# Substitutions in a nanobody modelled against an archaeal HNH endonuclease

A phenylalanine on a helix of this archaeal HNH endonuclease lies between the CDR2 and CDR3 contacts of the starting nanobody (VHH), with a loop tryptophan and acidic residues also in the site. All structures and effects below are computed, and no outcome comes from an assay.

Target sequence: MSISLKQLEKAIKKSYCRESCHYKFLWDDKSLPDSAGHCRVVSLIVNDYFGGDILYSNVKGNPKWDHYWNRLDNGKEVDFTMDQFPKNVKFVKFKIISRKDVLSSKRTQKGYRILKKRLFKIL

Starting nanobody: QVQLQESGGGLVQPGGSLRLSCAASGDISDALGLGWYRQSPGKQRELVATILSIAGTNHVYSVKGRFTISRENAKNAWYLQMNSLKPEDTGVYYCHAFFKDRGESWGQGTQVTVSS

The predicted pose of the binder on its target:
Amino acid sequence: MSISLKQLEKAIKKSYCRESCHYKFLWDDKSLPDSAGHCRVVSLIVNDYFGGDILYSNVKGNPKWDHYWNRLDNGKEVDFTMDQFPKNVKFVKFKIISRKDVLSSKRTQKGYRILKKRLFKIL
Amino acid sequence: QVQLQESGGGLVQPGGSLRLSCAASGDISDALGLGWYRQSPGKQRELVATILSIAGTNHVYSVKGRFTISRENAKNAWYLQMNSLKPEDTGVYYCHAFFKDRGESWGQGTQVTVSS
């Protein structure tokens, strides 16, 4: 991979759409950032380009709200979708989750294919 | 799963007000999203207002300042107050709810007609 993290982040931001969003009702609310509902798909794409681990957690005090992000092999954490949350958000202890588990739902599979296709046109 | 029923629609003159109600068949306290959508003739269904639970924080949004969404968990209900109604607000209004473990639910819709 010959692109930087910054270049990838910029391209991802241009690629978001309703069809790639995990919960369509998040996209419909235009007061939310476009990243809302994209953490699963973005974590897969970062993993595609940079490898490393996919990290998974729940919001502390609200276990129904999941979050996915990345840790690269050099230990750097990468989270392009953190802006979807309030500044004071807290998470329980994360765990490493496999690509297979992230892709276990059809909703995630579809969003991943859509965002990858749109990203390819930009990069 | 959770069944939703709208009420409070009808015919109203421009400048008037309506209050739509959505009654749910079960507990709404753990909903990730409660909302109202509308569909005007020949148009796609669009969001009107929503209450989201984002990371344990309520996030309230409406497309118009003259529309206000509210909820009553004890009654398993939420509402859309619509003021200063205009002919462009005519359409079928649907309540919507999303639960992580119980999925998405829609009401059958209630007609709102704003006409002189």
């Amino acid at each position: 991979m010959s692109i930087s993290l910054k270049q990838l982040e910029k391209a991802i931001k241009k690629s978001y759409c309703r069809e790639s969003c995990h919960y369509k009702f998040l996209w419909d609310d235009k007061s939310l950032p476009d990243s809302a509902g994209h953490c699963r798909v973005v974590s897969l794409i970062v993993n595609d380009y940079f490898g490393g681990d996919i990290l998974y957690s729940n919001v502390k005090g609200n276990p129904k709200w999941d979050h996915y992000w990345n840790r690269l092999d050099n230990g750097k954490e990468v989270d392009f979708t953190m802006d979807q949350f309030p500044k004071n958000v807290k998470f329980v202890k994360f765990k490493i989750i496999s690509r297979k588990d992230v892709l276990s739902s059809k909703r995630t599979q579809k969003g991943y294919r859509i965002l990858k296709k749109r990203l390819f046109k930009i990069l | 799963q959770v069944q939703l029923q709208e009420s409070g629609g009808g015919l109203v003159q421009p400048g008037g007000s309506l209050r739509l109600s959505c009654a749910a068949s079960g507990d709404i306290s753990d909903a990730l999203g409660l909302g109202w959508y509308r569909q005007s003739p020949g148009k796609q269904r669009e969001l009107v207002a929503t209450i989201l639970s984002i990371a344990g924080t309520n996030h309230v949004y409406s497309v118009k300042g003259r529309f206000t969404i509210s909820r009553e968990n004890a009654k398993n209900a939420w509402y859309l107050q619509m003021n200063s109604l205009k002919p462009e607000d005519t359409g079928v209004y649907y309540c919507h709810a999303f639960f992580k473990d119980r999925g998405e639910s829609w009401g059958q819709g209630t007609q709102v007609t704003v006409s002189s």

Numbering is sequential along each chain and follows no antibody scheme. Every substitution is in the binder, and each step is compared with the template, the best design up to that point.

## Step 1: L32M

L32M in CDR1 scores above the starting design and becomes the template. The leucine rests against target W65, whereas methionine also reaches target Y23, although the salt bridge from binder D30 to target K64 is lost. A longer, flexible hydrophobic side chain probably spans these aromatic rings more easily.

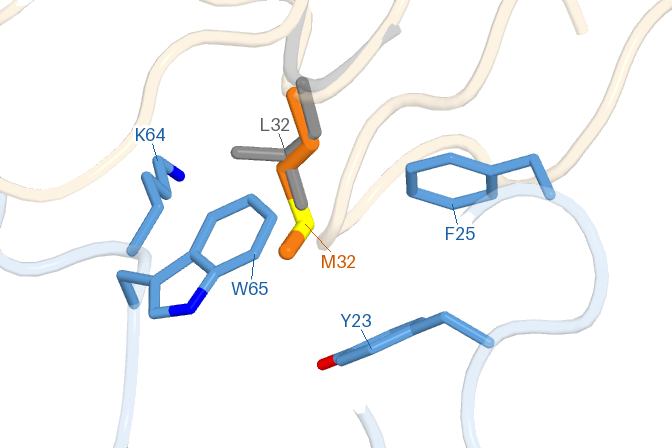
L32M near target Y23, F25, K64 and W65, with the old side chain in gray, the new one in orange and target residues in blue. In every panel, a dashed line is a polar contact in that particular model; the discussion ignores those that don't recur across predictions.

## Step 2: G33A and T50S

With G33A in CDR1 and T50S in CDR2, predicted affinity increases, and both are carried forward. Alanine lays a methyl group against target F25, which glycine only grazes, and binder M32 now meets that ring too. Serine largely gives up the threonine's contact with target D29. Better coverage of F25 is a plausible cause, but neither substitution is isolated.

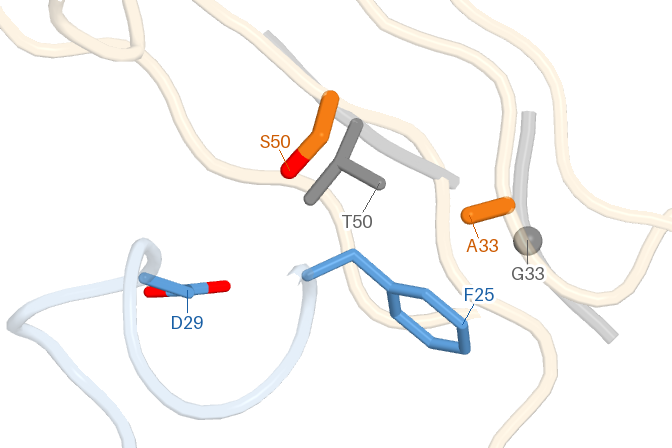
G33A and T50S with target F25 and D29.

## Step 3: I54M, T57A and K100P

I54M and T57A in CDR2, with K100P in CDR3, leave the prediction about level, so the template stays. Methionine retains target W65 but drops the isoleucine's contacts with target L26 and L32. Alanine loses a marginal contact with target P86, and proline touches target K64 without the lysine's hydrogen bond to its backbone. A new backbone hydrogen bond from binder S53 to target N62 may compensate.

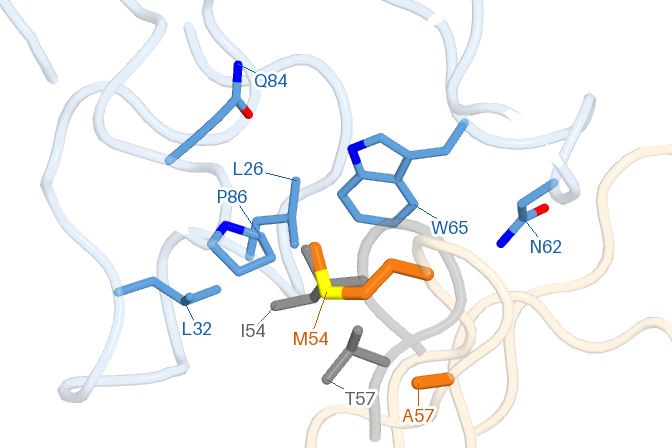
I54M and T57A among target L26, L32, W65 and P86.

## Step 4: S50F, L52R and A55Y

The CDR2 set S50F, L52R and A55Y is computed to be unfavorable and is dropped. Phenylalanine reaches target F25, arginine adds a salt bridge to target D29, and tyrosine moves from target V59 and F85 to L32, P86 and the Q84 backbone. However, the hydrogen bonds from binder S53 to target W65 and binder H59 to target D29 disappear, suggesting that the added bulk displaces the loop.

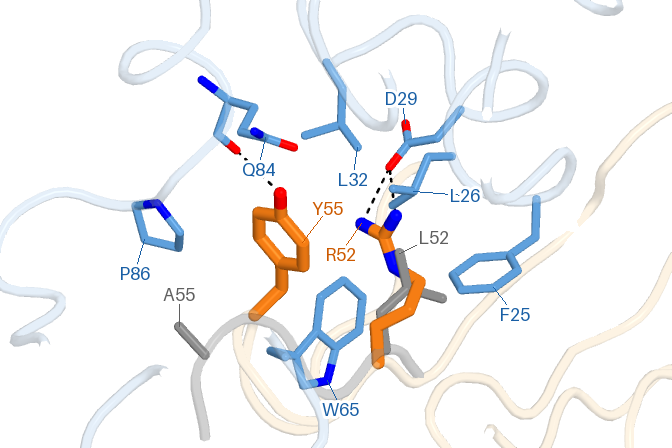
A55Y and L52R near target F25, D29, L32 and P86, with the old binder laid onto the new pose.

## Step 5: L52Y and G56N

L52Y with G56N, both in CDR2, scores far below the template and is discarded. Tyrosine extends beyond target F25 to L26, D29 and L32, hydrogen bonding to D29, while asparagine bonds to the target K60 backbone. Binder H59 loses its hydrogen bonds to target D29 and S31 and its contact with L32. The tyrosine may crowd out this histidine, though replacing the flexible glycine could also contribute.

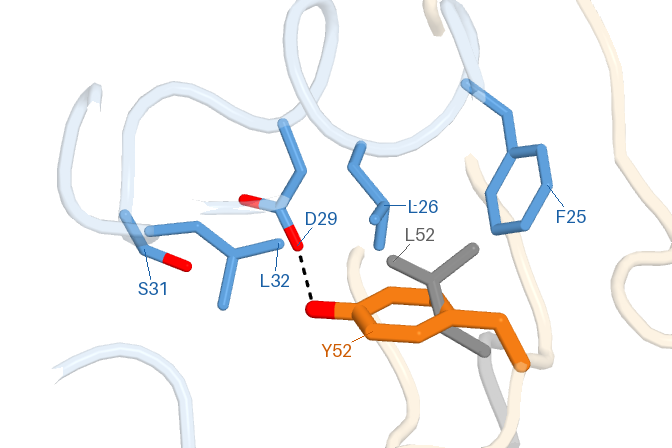
L52Y beside target F25, L26, D29, S31 and L32.

## Step 6: M32K and A33G

For M32K and A33G in CDR1, the predicted effect is strongly negative, and neither is kept. Lysine holds only target W65, abandoning Y23 and F25, and glycine also lets go of F25. The pair strips nonpolar cover from the rings and brings a charge near them, which probably explains the decline.

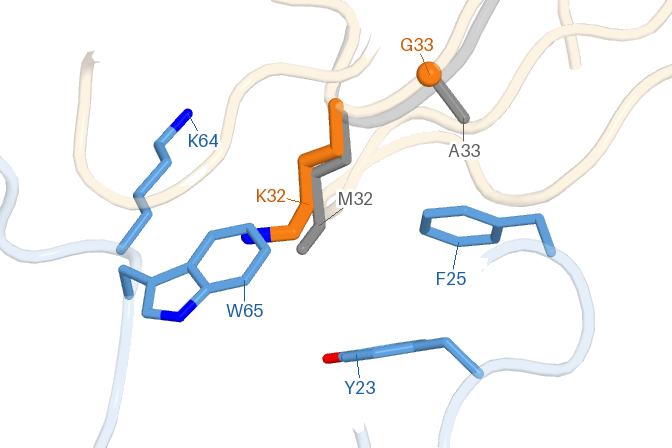
M32K and A33G facing target Y23, F25, K64 and W65.

## Step 7: K100I

K100I in CDR3 is computed to be roughly neutral and is not adopted. Isoleucine stays against target K64 but cannot hydrogen bond to its backbone as lysine does, while binder D101 gains a salt bridge to K64. The lysine's bond appears replaceable.

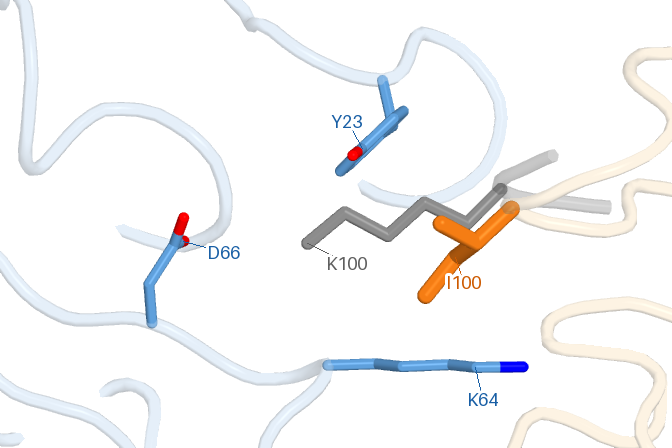
K100I near target Y23, K64 and D66.

## Step 8: L52I

L52I in CDR2 scores about the same as the template, which stands. Isoleucine keeps the leucine's contact with target F25 and adds L26 and D29. These extra contacts bring no evident benefit.

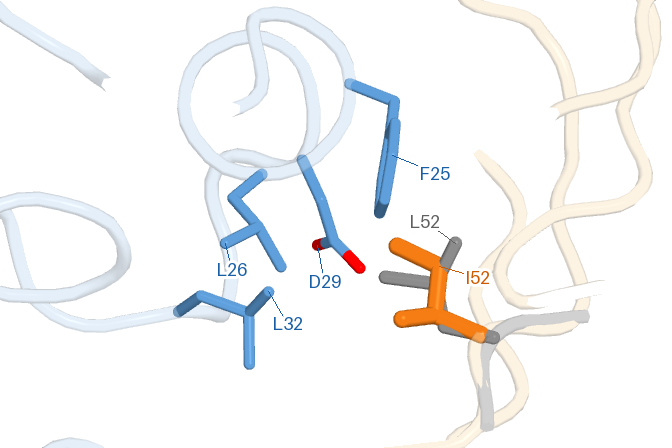
L52I with target F25, L26, D29 and L32.

## Step 9: L52N and A55V

After L52N and A55V in CDR2, predicted affinity is essentially unchanged, and the template remains. Asparagine still meets target F25, so a polar residue of similar size seems tolerable here. Valine trades target V59 and F85 for L32 and W65, while binder M32 loses F25 and W65. The contacts do not explain why this rearrangement costs so little.

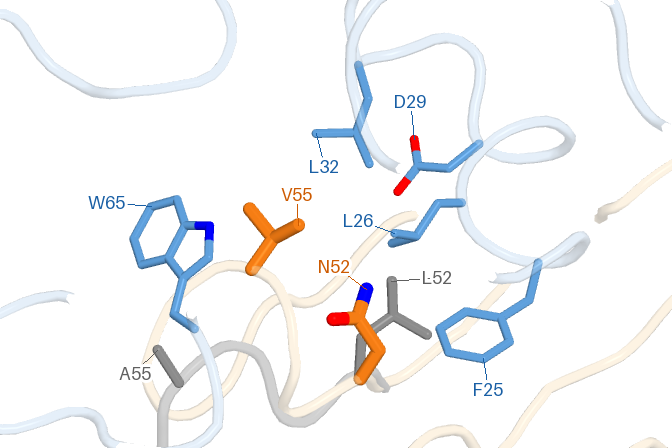
A55V and L52N near target F25, L32 and W65, with the old binder laid onto the new pose.

## Step 10: S53I, I54W and T57S

S53I, I54W and T57S in CDR2 have no clear predicted effect and are not retained. Position 53 keeps its hydrogen bond to target W65 and adds one to N62, both through its backbone, which may explain why serine is replaceable. Tryptophan keeps target W65 and exchanges L26 and L32 for F85 and P86, apparently an even trade. S57 makes no steady contact.

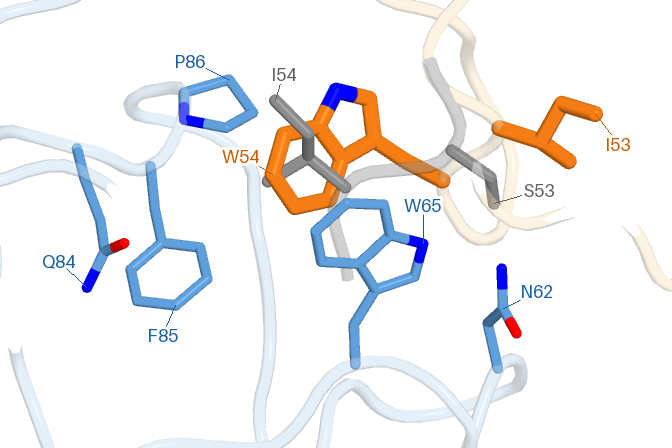
I54W and S53I near target N62, W65, F85 and P86, with the old binder laid onto the new pose.

## Step 11: M32I, I54L and K100P

Predicted affinity decreases with M32I, I54L and K100P, one in each CDR, so the set is dropped. I32 no longer reaches target Y23, L54 loses target L26 and L32, and P100 forfeits the hydrogen bond to target K64. Similar losses at 54 and 100 are tolerated in step 3, which points tentatively to position 32, or to the lost bond between binder S53 and target W65.

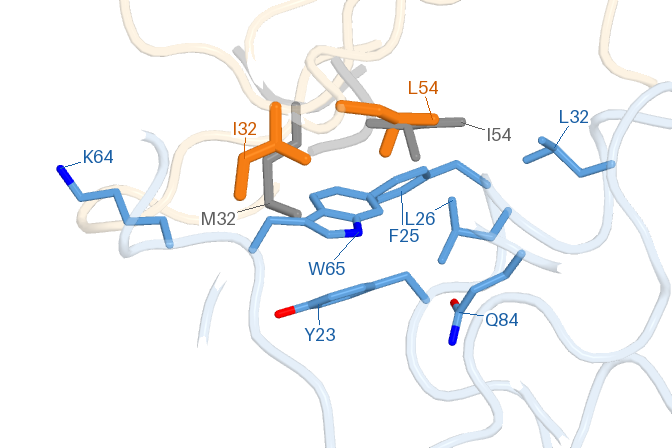
I54L and M32I among target Y23, F25, L26, L32 and W65.

## Step 12: M32L, A33G and S53D

M32L and A33G in CDR1, with S53D in CDR2, score below the template and are set aside. Aspartate gains a hydrogen bond to target N62 and a salt bridge to K64. Leucine, however, exchanges target Y23 and F25 for K64, and glycine only brushes F25. The polar gains apparently fail to offset the reversal of earlier CDR1 substitutions.

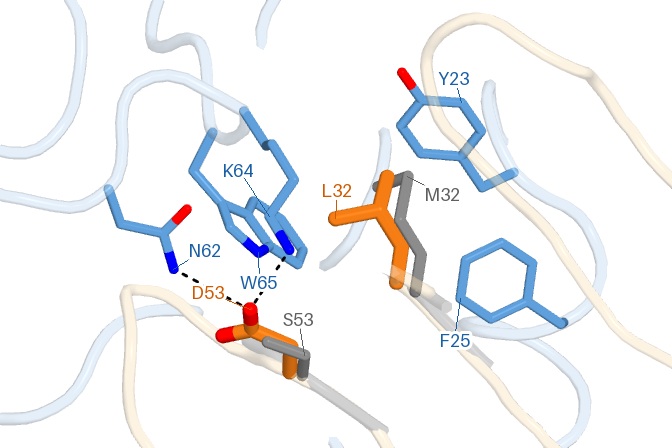
M32L and S53D near target Y23, F25, N62, K64 and W65.

## Step 13: G56S and K100I

G56S in CDR2 with K100I in CDR3 scores level with the template, and neither is carried forward. Position 56 shifts its faint contacts from target N62 and W65 to V59 and K60, and isoleucine only skims target Y23 and K64. As in step 7, the lysine's hydrogen bond seems dispensable.

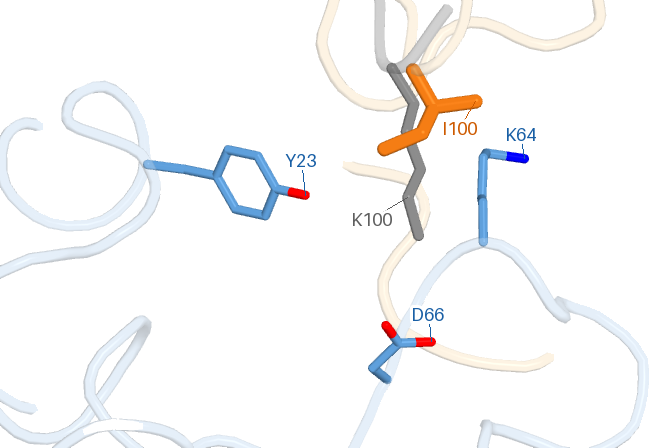
K100I beside target Y23, K64 and D66.

## Step 14: S53T, T57Y and F98Y

The predicted effect of S53T and T57Y in CDR2 with F98Y in CDR3 is negligible, leaving the template in place. T53 preserves the backbone bond to target W65, and Y57 makes fuller contact with target P86. Y98 keeps target Y23 and F25 and adds a hydrogen bond to R107. Such a bond may do little more than replace one to water.

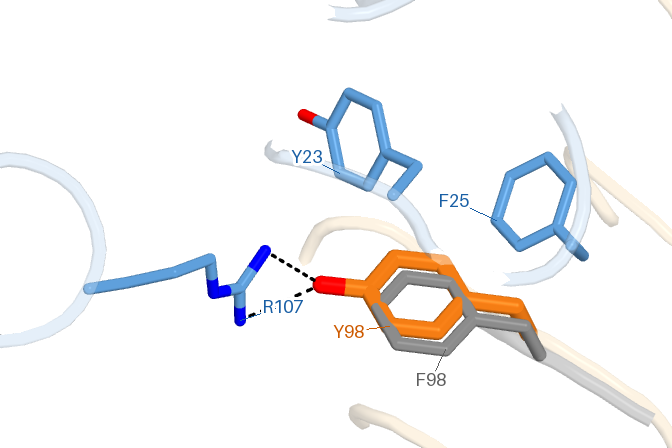
F98Y with target Y23, F25 and R107.

## Step 15: A33Y, A55I and F98L

A33Y, A55I and F98L, one in each CDR, are computed to be favorable and together form the new template. Tyrosine offers target F25 a ring in place of a methyl group, while leucine maintains the phenylalanine's contacts with target Y23 and F25. Isoleucine leaves target V59 and F85 for P86, N88 and V89, and the binder S53 backbone gains a bond to target N62. Fuller nonpolar contact at both patches is a reasonable explanation, though the credit cannot be divided.

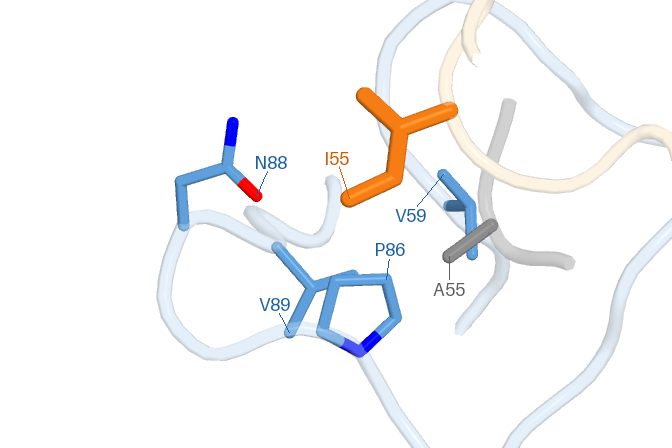
A55I near target V59, P86, N88 and V89, with the old binder laid onto the new pose.

## Step 16: Y33K, H96F and L98K

Y33K in CDR1 with H96F and L98K in CDR3 scores far below the template and is discarded. Beforehand, Y33 and L98 both lie against target F25, and H96 grazes it. The variant cannot be placed reliably, so its contacts are unknown. Lysines probably suit this aromatic patch poorly, particularly with target R107 nearby.

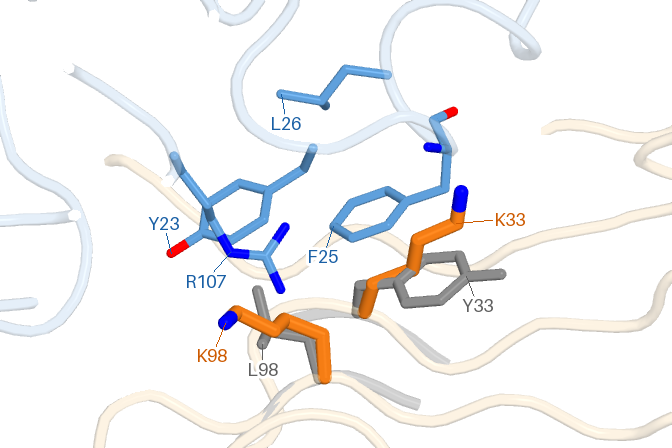
L98K and Y33K near target Y23, F25, L26 and R107, with the variant laid onto the earlier design's pose.

## Step 17: Y33R

With Y33R alone in CDR1, predicted affinity decreases sharply, and the tyrosine is retained. The ring that covers target F25 is gone, and the modelled binding position again becomes uncertain. Since glycine, alanine and tyrosine all permit a defined interface, a long, positively charged side chain is the likely problem.

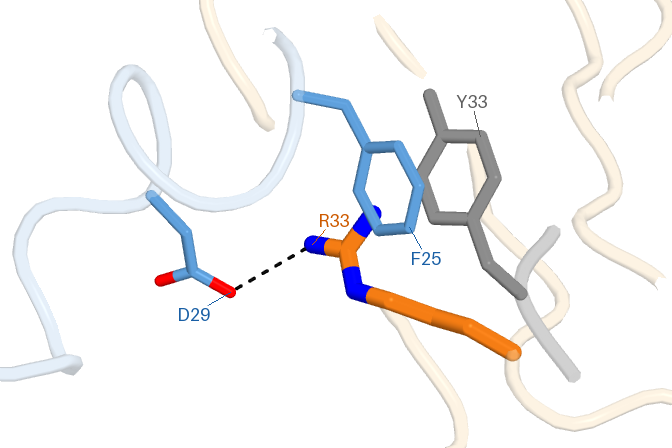
Y33R near target F25 and D29.

## Step 18: E104I

The predicted effect of E104I in CDR3 is negative, so the glutamate stays. Its salt bridge to target R107 gives way to faint contacts with Y23 and R107, and binder I55 loses target N88. The arginine appears to prefer an acidic partner to a hydrophobic one.

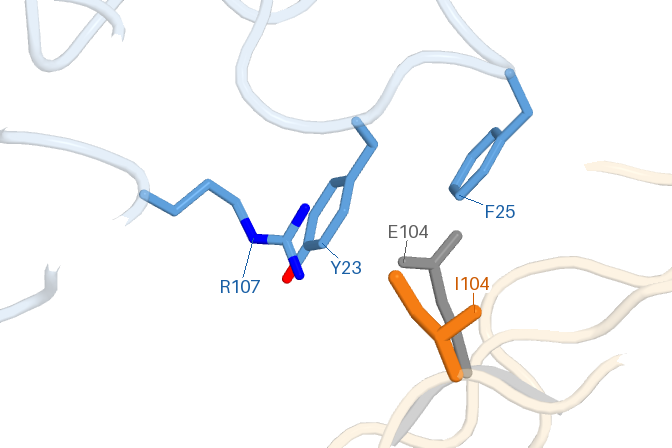
E104I beside target Y23, F25 and R107.

## Final design and target preferences

The best design overall comes from step 15 and differs from the start by L32M, G33Y, T50S, A55I and F98L. It scores far above the starting nanobody, with a confidently predicted interface.

Final nanobody: QVQLQESGGGLVQPGGSLRLSCAASGDISDAMYLGWYRQSPGKQRELVASILSIIGTNHVYSVKGRFTISRENAKNAWYLQMNSLKPEDTGVYYCHALFKDRGESWGQGTQVTVSS

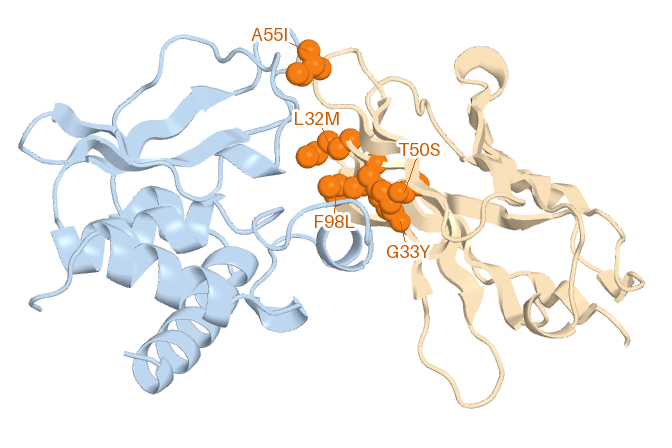
The whole final complex, with the target in pale blue, the binder in pale orange and side chains that differ from the start as orange spheres.

The predictions favor uncharged, largely hydrophobic cover for target Y23, F25 and W65, supplied by binder M32, Y33, L52, I54 and L98. Methionine is the preferred residue among those tried at 32. Binder I55 extends the interface to target P86, N88 and V89, although its benefit, like that of Y33 and L98, is seen only in combination.

Around this core, the favored design keeps binder E104 paired with target R107, H59 hydrogen bonded to target D29 and S31, and framework Y37 bonded to target D28. The binder backbone at 53 and 54 engages target N62 and W65. Positions 53, 57 and 100 accept varied side chains with little predicted change.

The predictions most clearly disfavor positive charge at binder position 33, and also removal of the acid at 104. On evidence from combined substitutions, they further disfavor lysine at 32 or 98, a return to glycine at 33, and bulky residues at 52 that accompany the loss of H59's hydrogen bonding.